# Nanobody Recognition of an Acyl-CoA Thioesterase: Side Chains at the Interface

The target was an acyl-CoA thioesterase from an unclassified *Sarcina*.

Target sequence: MIEEEMMLKETVIQKANAFSAYNHIEMTVVKKDYAEVRLELVPESMNFRGTVHGGAYFTMADMCSGIVCRTDGRSYATQHASVEYLRAADGGVLTGRGRVIHRGRTSCVVEVRITTEEDKLVFIGTFQFACIGDKTKMVLPH

Starting nanobody, numbered sequentially along the chain: QVQLQESGGGLVQAGGSLRLSCAASGSSISGSYVGWYRQAPGKQREFVAISDKSEDFYAGSVKGRFTISRDNAKNTVYLQMNSLEPEDTAVYYCNVGDRVTFYWGQGTQVTVSA

Nothing here was measured in a laboratory: the structures were computed, and each effect was called from a structure prediction model's own score for the interface.

## CDR3 beside Arg97 and Asp119

If Tyr58→Ile/Arg99→Lys was applied to the starting nanobody, binding was predicted to stay flat, so the start remained the running best. In CDR2, Tyr58 had made only slight contact with target Glu84, and Ile58 made no steady contact. In CDR3, binder Arg99 had formed a salt bridge with target Asp119 while lying against Arg97, a residue of like charge. Lys99 did the same, probably because it kept the positive charge. Elsewhere, binder Tyr33 lost a hydrogen bond to Asp119.

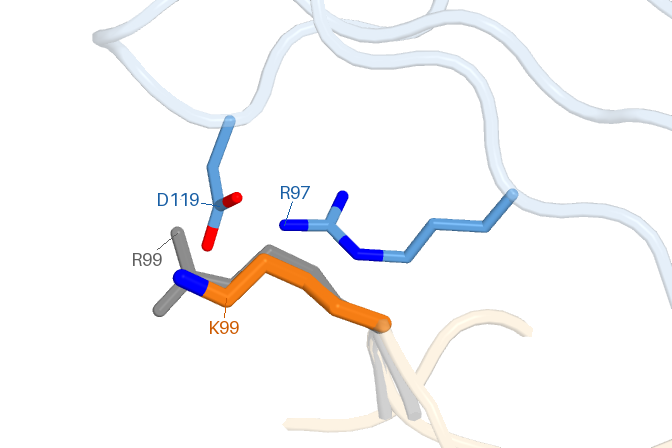
Arg99→Lys on the binder, with the old side chain in gray, the new one in orange, and target residues Arg97 and Asp119 in blue. Dashes in these pictures mark polar contacts in a single prediction; the text follows the consensus of the predictions, so the two can differ.

Introducing Arg99→Lys/Val100→Pro into the same starting design gave no predicted shift in binding, and neither substitution was carried forward. Lys99 again kept the salt bridge with target Asp119 and the contact with Arg97. Next to it in CDR3, Val100 had made a hydrogen bond through its backbone to target Arg99. Pro100 kept that bond and also touched target Tyr34, while binder Gln44, in the framework, lost its contact with Gln128. The small gain and loss may have offset each other.

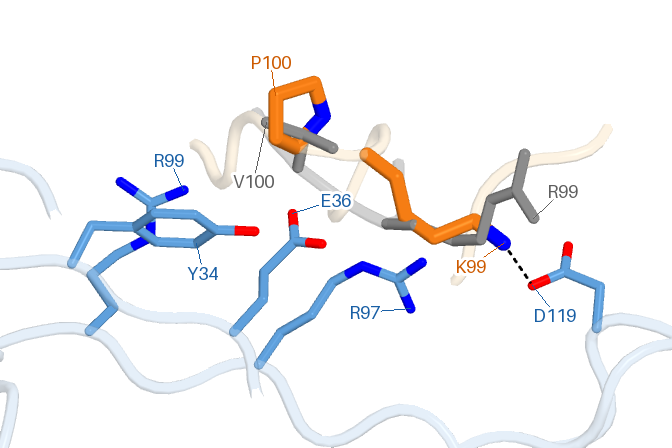
Arg99→Lys and Val100→Pro on the binder, near target residues Tyr34, Arg97, Arg99 and Asp119.

## CDR1 and CDR2 around Arg87 and Asp119

For the substitution set Tyr33→Leu/Glu55→Tyr, the predicted standing was far below the running best, which was still the start. Tyr33, in CDR1, had hydrogen bonded to target Asp119, including its backbone, and rested against Leu121. Glu55, in CDR2, had formed a salt bridge with target Arg87. With both replaced, the model could not place the binder reliably. Leucine cannot make tyrosine's side-chain hydrogen bonds and tyrosine lacks glutamate's charge, so either loss may have contributed.

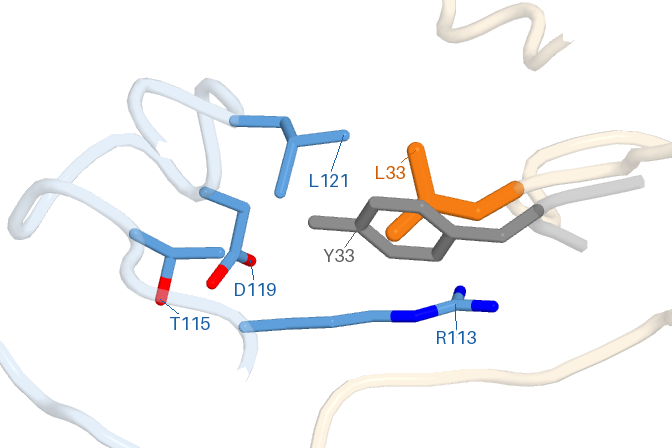
Tyr33→Leu on the binder, near target residues Arg113, Thr115, Asp119 and Leu121.

The predicted outcome of Glu55→Tyr/Phe57→Tyr/Tyr58→Phe was a large loss of binding to the target, and the start stayed in place. All three positions lie in CDR2. Glu55 had its salt bridge with target Arg87, Phe57 lay against Leu86 and Arg87, and Tyr58 only grazed Glu84. No dependable arrangement survived the change. Losing the negative charge opposite Arg87 is a plausible contributor, but the three effects cannot be separated.

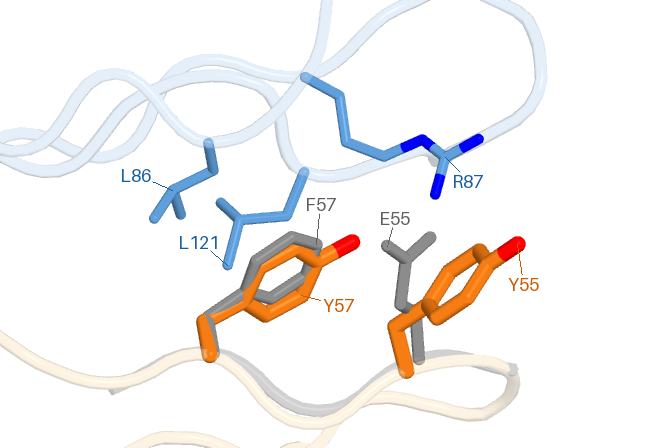
Glu55→Tyr and Phe57→Tyr on the binder, near target residues Leu86, Arg87 and Leu121.

## The CDR3 aromatic and the charged rim

If Ser32→Lys/Phe102→Tyr was applied to the starting design, binding was predicted to go up, and this variant became the running best. Position 32, in CDR1, had no steady target contact before or after. In CDR3, Phe102 had lain against target Arg99 and Arg113, and Tyr102 did likewise. The contacts at these two positions therefore do not explain the improvement, nor show which substitution mattered. Both were carried forward.

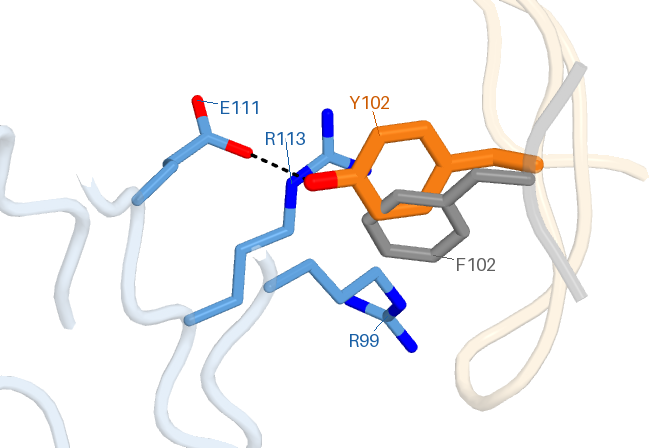
Phe102→Tyr on the binder, near target residues Arg99, Glu111 and Arg113.

Introducing Asp52→Ser/Val100→Ala into the running best gave a steep predicted decline in binding, so neither was kept. Asp52, in CDR2, had formed a salt bridge with target Arg87 and a side-chain hydrogen bond to the backbone of Leu121. Val100 had contributed its backbone hydrogen bond to target Arg99. The new complex had no trustworthy geometry. Serine's lack of charge would remove the salt bridge, a likely part of the loss, though Val100→Ala came with it.

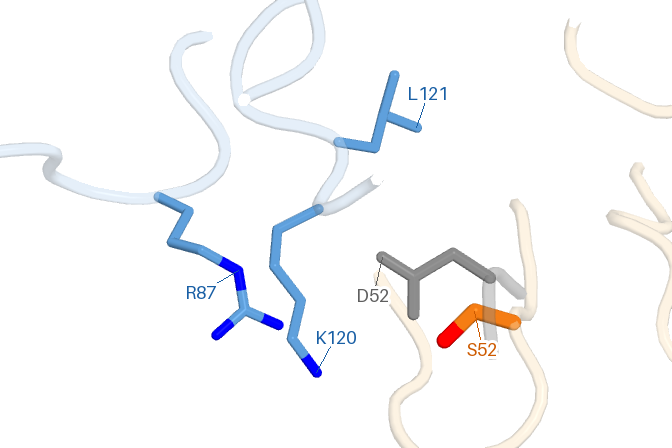
Asp52→Ser on the binder, near target residues Arg87, Lys120 and Leu121.

For the set Lys53→Tyr/Arg99→Gln/Tyr102→Gln, the prediction stood plainly below the running best, which was unchanged. In CDR2, Lys53 had formed a salt bridge with target Asp119; Tyr53 made only faint contact there. In CDR3, binder Arg99 had touched target Arg97 despite their like charges. Gln99 touched Arg97 and Asp119, hydrogen bonded to Asp119, and made a backbone hydrogen bond to target Arg99. Gln102 kept contact with target Arg99 and hydrogen bonded to Arg113. These new bonds did not make up the deficit, perhaps because Lys53's positive charge beside Asp119 was gone.

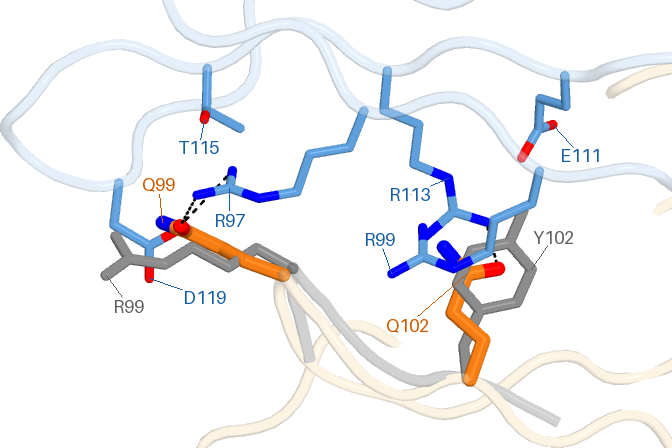
Arg99→Gln and Tyr102→Gln on the binder, near target residues Arg97, Arg99, Glu111, Arg113 and Asp119.

## CDR2 against Leu86, Arg87 and Leu121

The predicted outcome of Phe57→Tyr/Val100→Ile was a large loss of binding to the target, leaving the running best as it was. Phe57 had rested against target Leu86 and Arg87, and Val100 had held its backbone hydrogen bond to Arg99. With the substitutions, the binder's position became uncertain. Both changes are modest in size, and the earlier contacts do not explain so large a drop or say which change caused it.

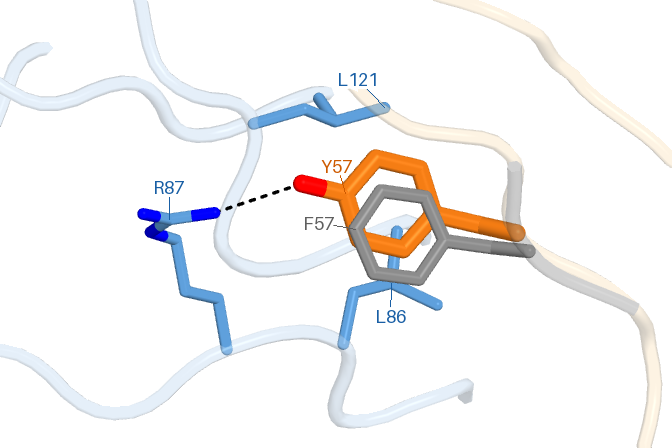
Phe57→Tyr on the binder, near target residues Leu86, Arg87 and Leu121.

If Ile50→Leu/Phe57→Trp/Asn95→His was applied to the running best, binding was predicted to go down sharply, and none of the three was retained. In CDR2, Ile50 had touched target Leu121 and Ile124, and Phe57 had covered Leu86 and Arg87. In CDR3, Asn95 had hydrogen bonded to target Arg113. None of these contacts could be confirmed afterward. Each substitution altered side-chain shape, which may have disturbed the fit, but their shares are unknown.

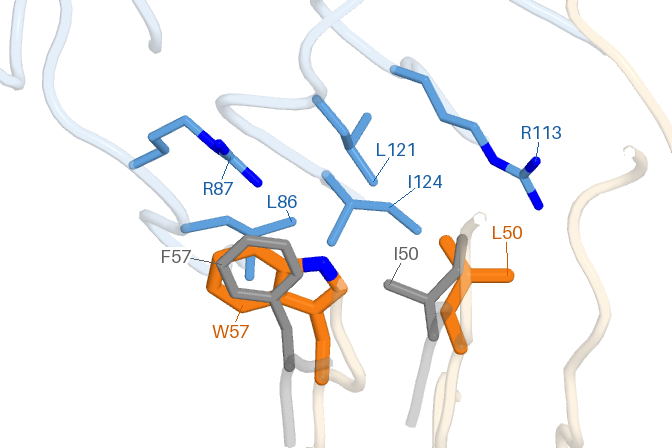
Ile50→Leu and Phe57→Trp on the binder, near target residues Leu86, Arg87, Arg113, Leu121 and Ile124.

Introducing Tyr33→Glu/Phe57→Gln gave a severe predicted decline in binding, and the running best held. Tyr33 had hydrogen bonded to target Asp119 and its backbone, while Phe57 had lain against Leu86 and Arg87. The model then lost any clear placement for the complex. Glutamate would bring a negative charge toward acidic Asp119, so repulsion is a reasonable suspicion, although the polar Gln57 was present too.

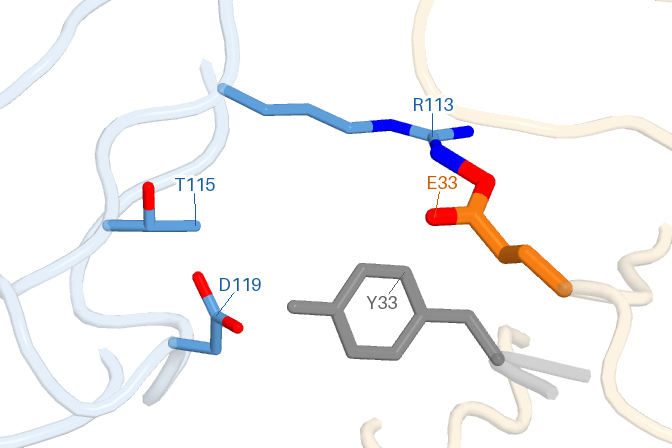
Tyr33→Glu on the binder, near target residues Arg113, Thr115 and Asp119.

## The CDR2 tip facing Arg87 and Lys120

For the set Ser54→Ile/Glu55→Asp, the predicted standing was far above the running best, and both substitutions were carried forward in its successor. Ser54 had hydrogen bonded to target Arg87 and Lys120; Ile54 instead lay against Lys120. Asp55 kept the salt bridge with Arg87, as expected from its retained negative charge. In CDR3, binder Asp98 gained a backbone hydrogen bond to target Arg99 while Val100 lost its own, and framework Trp104 came to touch Ile101. The gain belongs to the pair, since neither was tried alone.

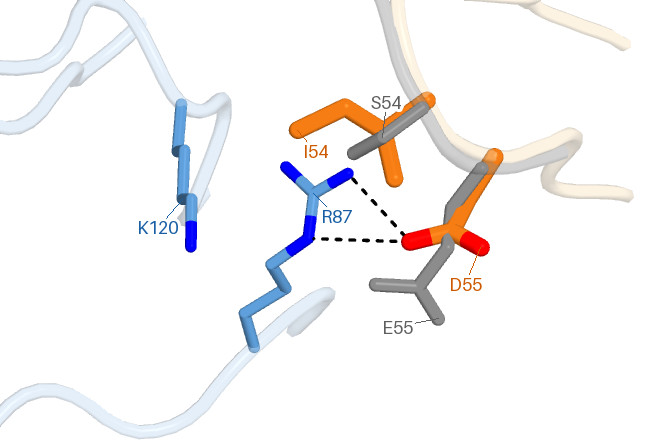
Ser54→Ile and Glu55→Asp on the binder, near target residues Arg87 and Lys120.

The predicted outcome of Ile54→Gln/Arg99→Gln/Tyr102→Arg was a large loss of binding to the target, so all three were dropped. Gln54 exchanged contact with target Lys120 for a hydrogen bond to it. Gln99 replaced binder Arg99's salt bridge with Asp119 by a hydrogen bond. Tyr102 had touched target Arg99 and Arg113 and hydrogen bonded to Glu111. Arg102 formed a salt bridge with Glu111 but sat close to those two arginines, where like-charge repulsion may have been costly. Binder Tyr37 also lost its hydrogen bond to Arg113, and Trp104 its contact with Ile101.

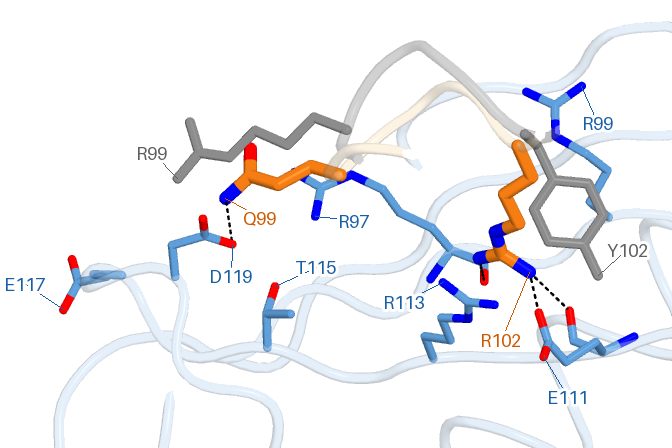
Arg99→Gln and Tyr102→Arg on the binder, near target residues Arg97, Arg99, Glu111, Arg113 and Asp119.

## CDR3 among the target's arginines

If Ser28→Arg/Gly97→Asp/Val100→Pro was applied to the running best, binding was predicted to go up, and the variant took over with all three substitutions. Position 28, in CDR1, had no steady target contact before or after. In CDR3, Gly97 had made only slight contact with Arg113, whereas Asp97 formed salt bridges with target Arg99 and Arg113. Pro100 touched Tyr34 and made a backbone hydrogen bond to Arg99. Placing a negative charge between arginines probably helped, but the contributions were not isolated.

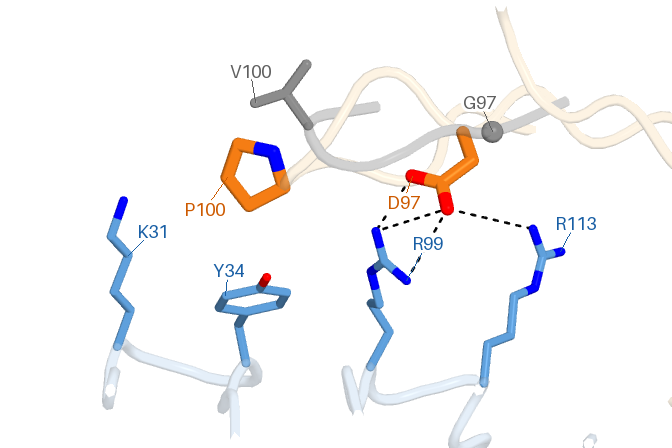
Gly97→Asp and Val100→Pro on the binder, near target residues Lys31, Tyr34, Arg99 and Arg113.

Introducing Ile50→Leu/Tyr102→Pro gave a large predicted decline in binding, and the running best stayed. Ile50 had touched target Arg113, Leu121 and Ile124. Tyr102 had lain against Arg99, Ile101 and Arg113 and hydrogen bonded to Glu111 and Arg113. The altered complex could not be modelled with confidence. Proline has neither an aromatic ring nor a hydrogen-bonding side chain, a likely handicap here, but Leu50 may also have contributed.

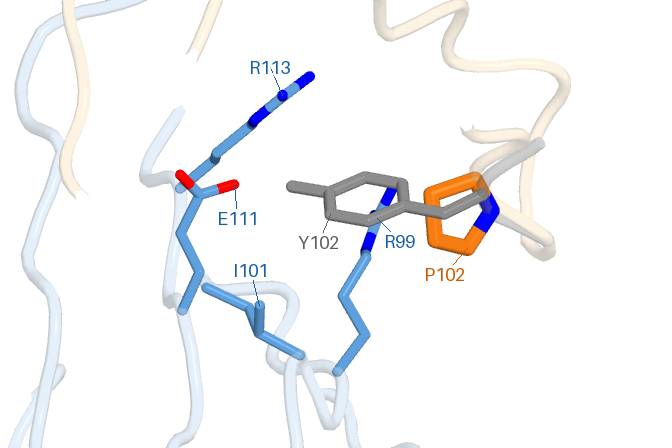
Tyr102→Pro on the binder, near target residues Arg99, Ile101, Glu111 and Arg113.

For the set Phe57→Tyr/Pro100→Ala, the prediction fell far below the running best, and both were discarded. Phe57 had by now covered target Leu121 as well as Leu86 and Arg87, while Pro100 had touched Tyr34 and held its backbone hydrogen bond to Arg99. No reliable interface remained. Alanine is smaller and may reach Tyr34 less well, but the pair leaves the cause open.

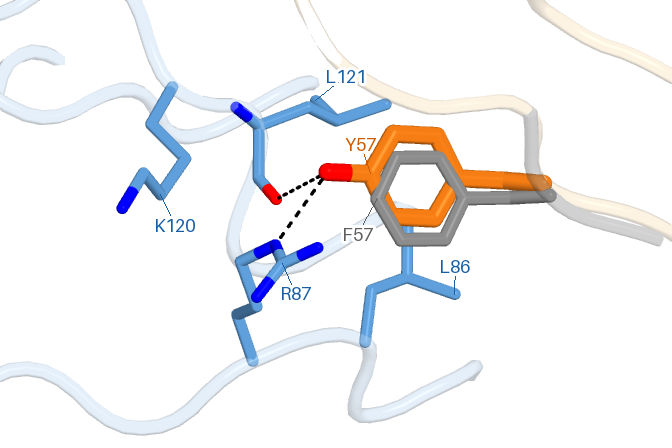
Phe57→Tyr on the binder, near target residues Leu86, Arg87, Lys120 and Leu121.

The predicted outcome of Ile50→Pro/Asp97→Gly was a large loss of binding to the target, with no change to the running best. Ile50 had touched Arg113, Leu121 and Ile124, and Asp97 had its salt bridges with target Arg99 and Arg113. The binder could no longer be positioned securely. Since earlier designs carrying Gly97 had been placed well, Pro50 is the likelier source of the collapse, though this was not tested alone.

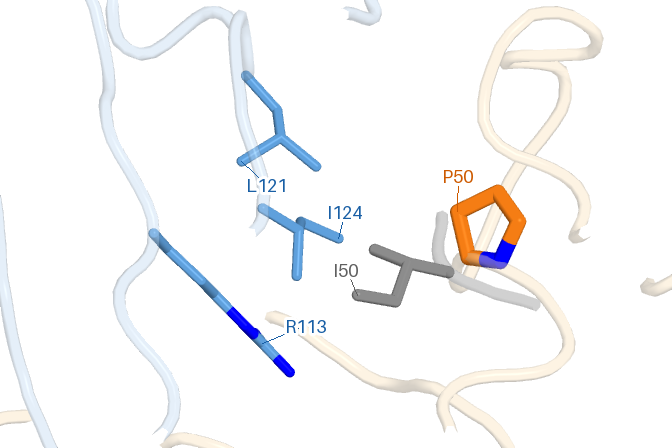
Ile50→Pro on the binder, laid onto the earlier design's pose, near target residues Arg113, Leu121 and Ile124.

## Loop positions at and beyond the contact surface

If Lys32→Leu/Thr101→Asp was applied to the running best, binding was predicted to go down plainly, and neither was adopted. Lys32, in CDR1, and Thr101, in CDR3, had no steady contact with the target, and their replacements made none. The contacts offer no explanation for the drop.

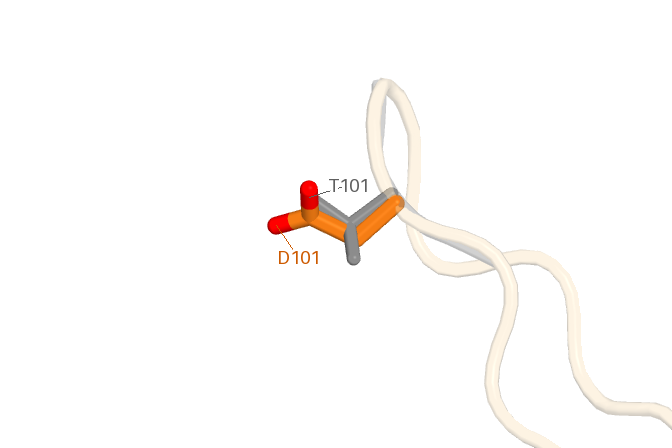
Thr101→Asp on the binder, with no target residue close enough to be drawn.

Introducing Asp55→Ser/Phe57→Glu gave a large predicted decline in binding, so the running best stood. Asp55 had its salt bridge with target Arg87, and Phe57 lay against Leu86, Arg87 and Leu121. The prediction offered no settled pose for the new pair. Serine cannot supply the charge that paired with Arg87, and Glu57 may have added to the loss.

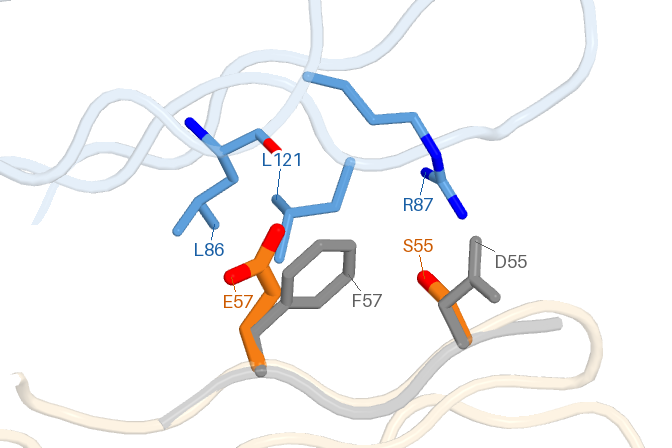
Asp55→Ser and Phe57→Glu on the binder, laid onto the earlier design's pose, near target residues Leu86, Arg87 and Leu121.

## The overall best design

The overall best was the variant that introduced Arg28, Asp97 and Pro100, built on the earlier Lys32, Ile54, Asp55 and Tyr102. It was predicted to bind far better than the start.

Final nanobody: QVQLQESGGGLVQAGGSLRLSCAASGSRISGKYVGWYRQAPGKQREFVAISDKIDDFYAGSVKGRFTISRDNAKNTVYLQMNSLEPEDTAVYYCNVDDRPTYYWGQGTQVTVSA

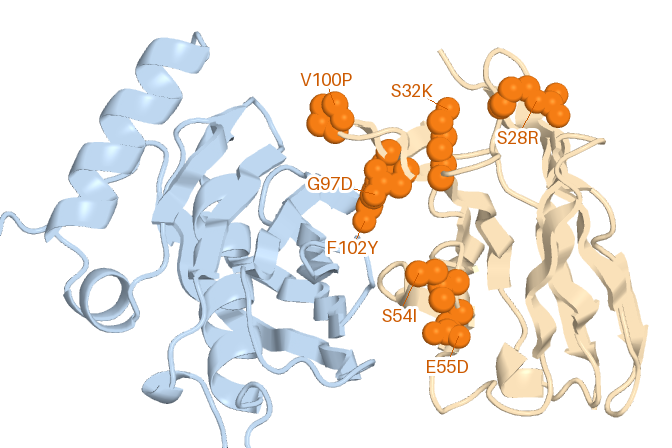
The whole final complex, with the target in pale blue, the binder in pale orange, and side chains that differ from the start as orange spheres.

## What this target wants from a binder

The predictions favor a binder that matches charge around a hydrophobic center. In CDR2, they favor acidic residues at 52 and 55 facing target Arg87: aspartate and glutamate both served at 55, while every set with an uncharged residue at either position fell sharply. They also favor Ile50 and Phe57 against the target's leucines and Ile124. Every replacement tried at those two positions sat in a failing set, but never alone.

Near target Asp119, Tyr33 and a positive charge at 53 are favored. Lysine substituted for arginine at 99 without a predicted cost, whereas glutamine appeared only in losing sets. Among the target's arginines, Asp97 and an aromatic residue at 102 look suitable, with tyrosine part of a gain over phenylalanine. Pro100 was neutral in one set and part of a gain in another.

What the predictions advise against is removing the acids facing Arg87, putting arginine at 102, or reshaping positions 50 and 57. Because substitutions always came together, these remain tendencies to test one at a time.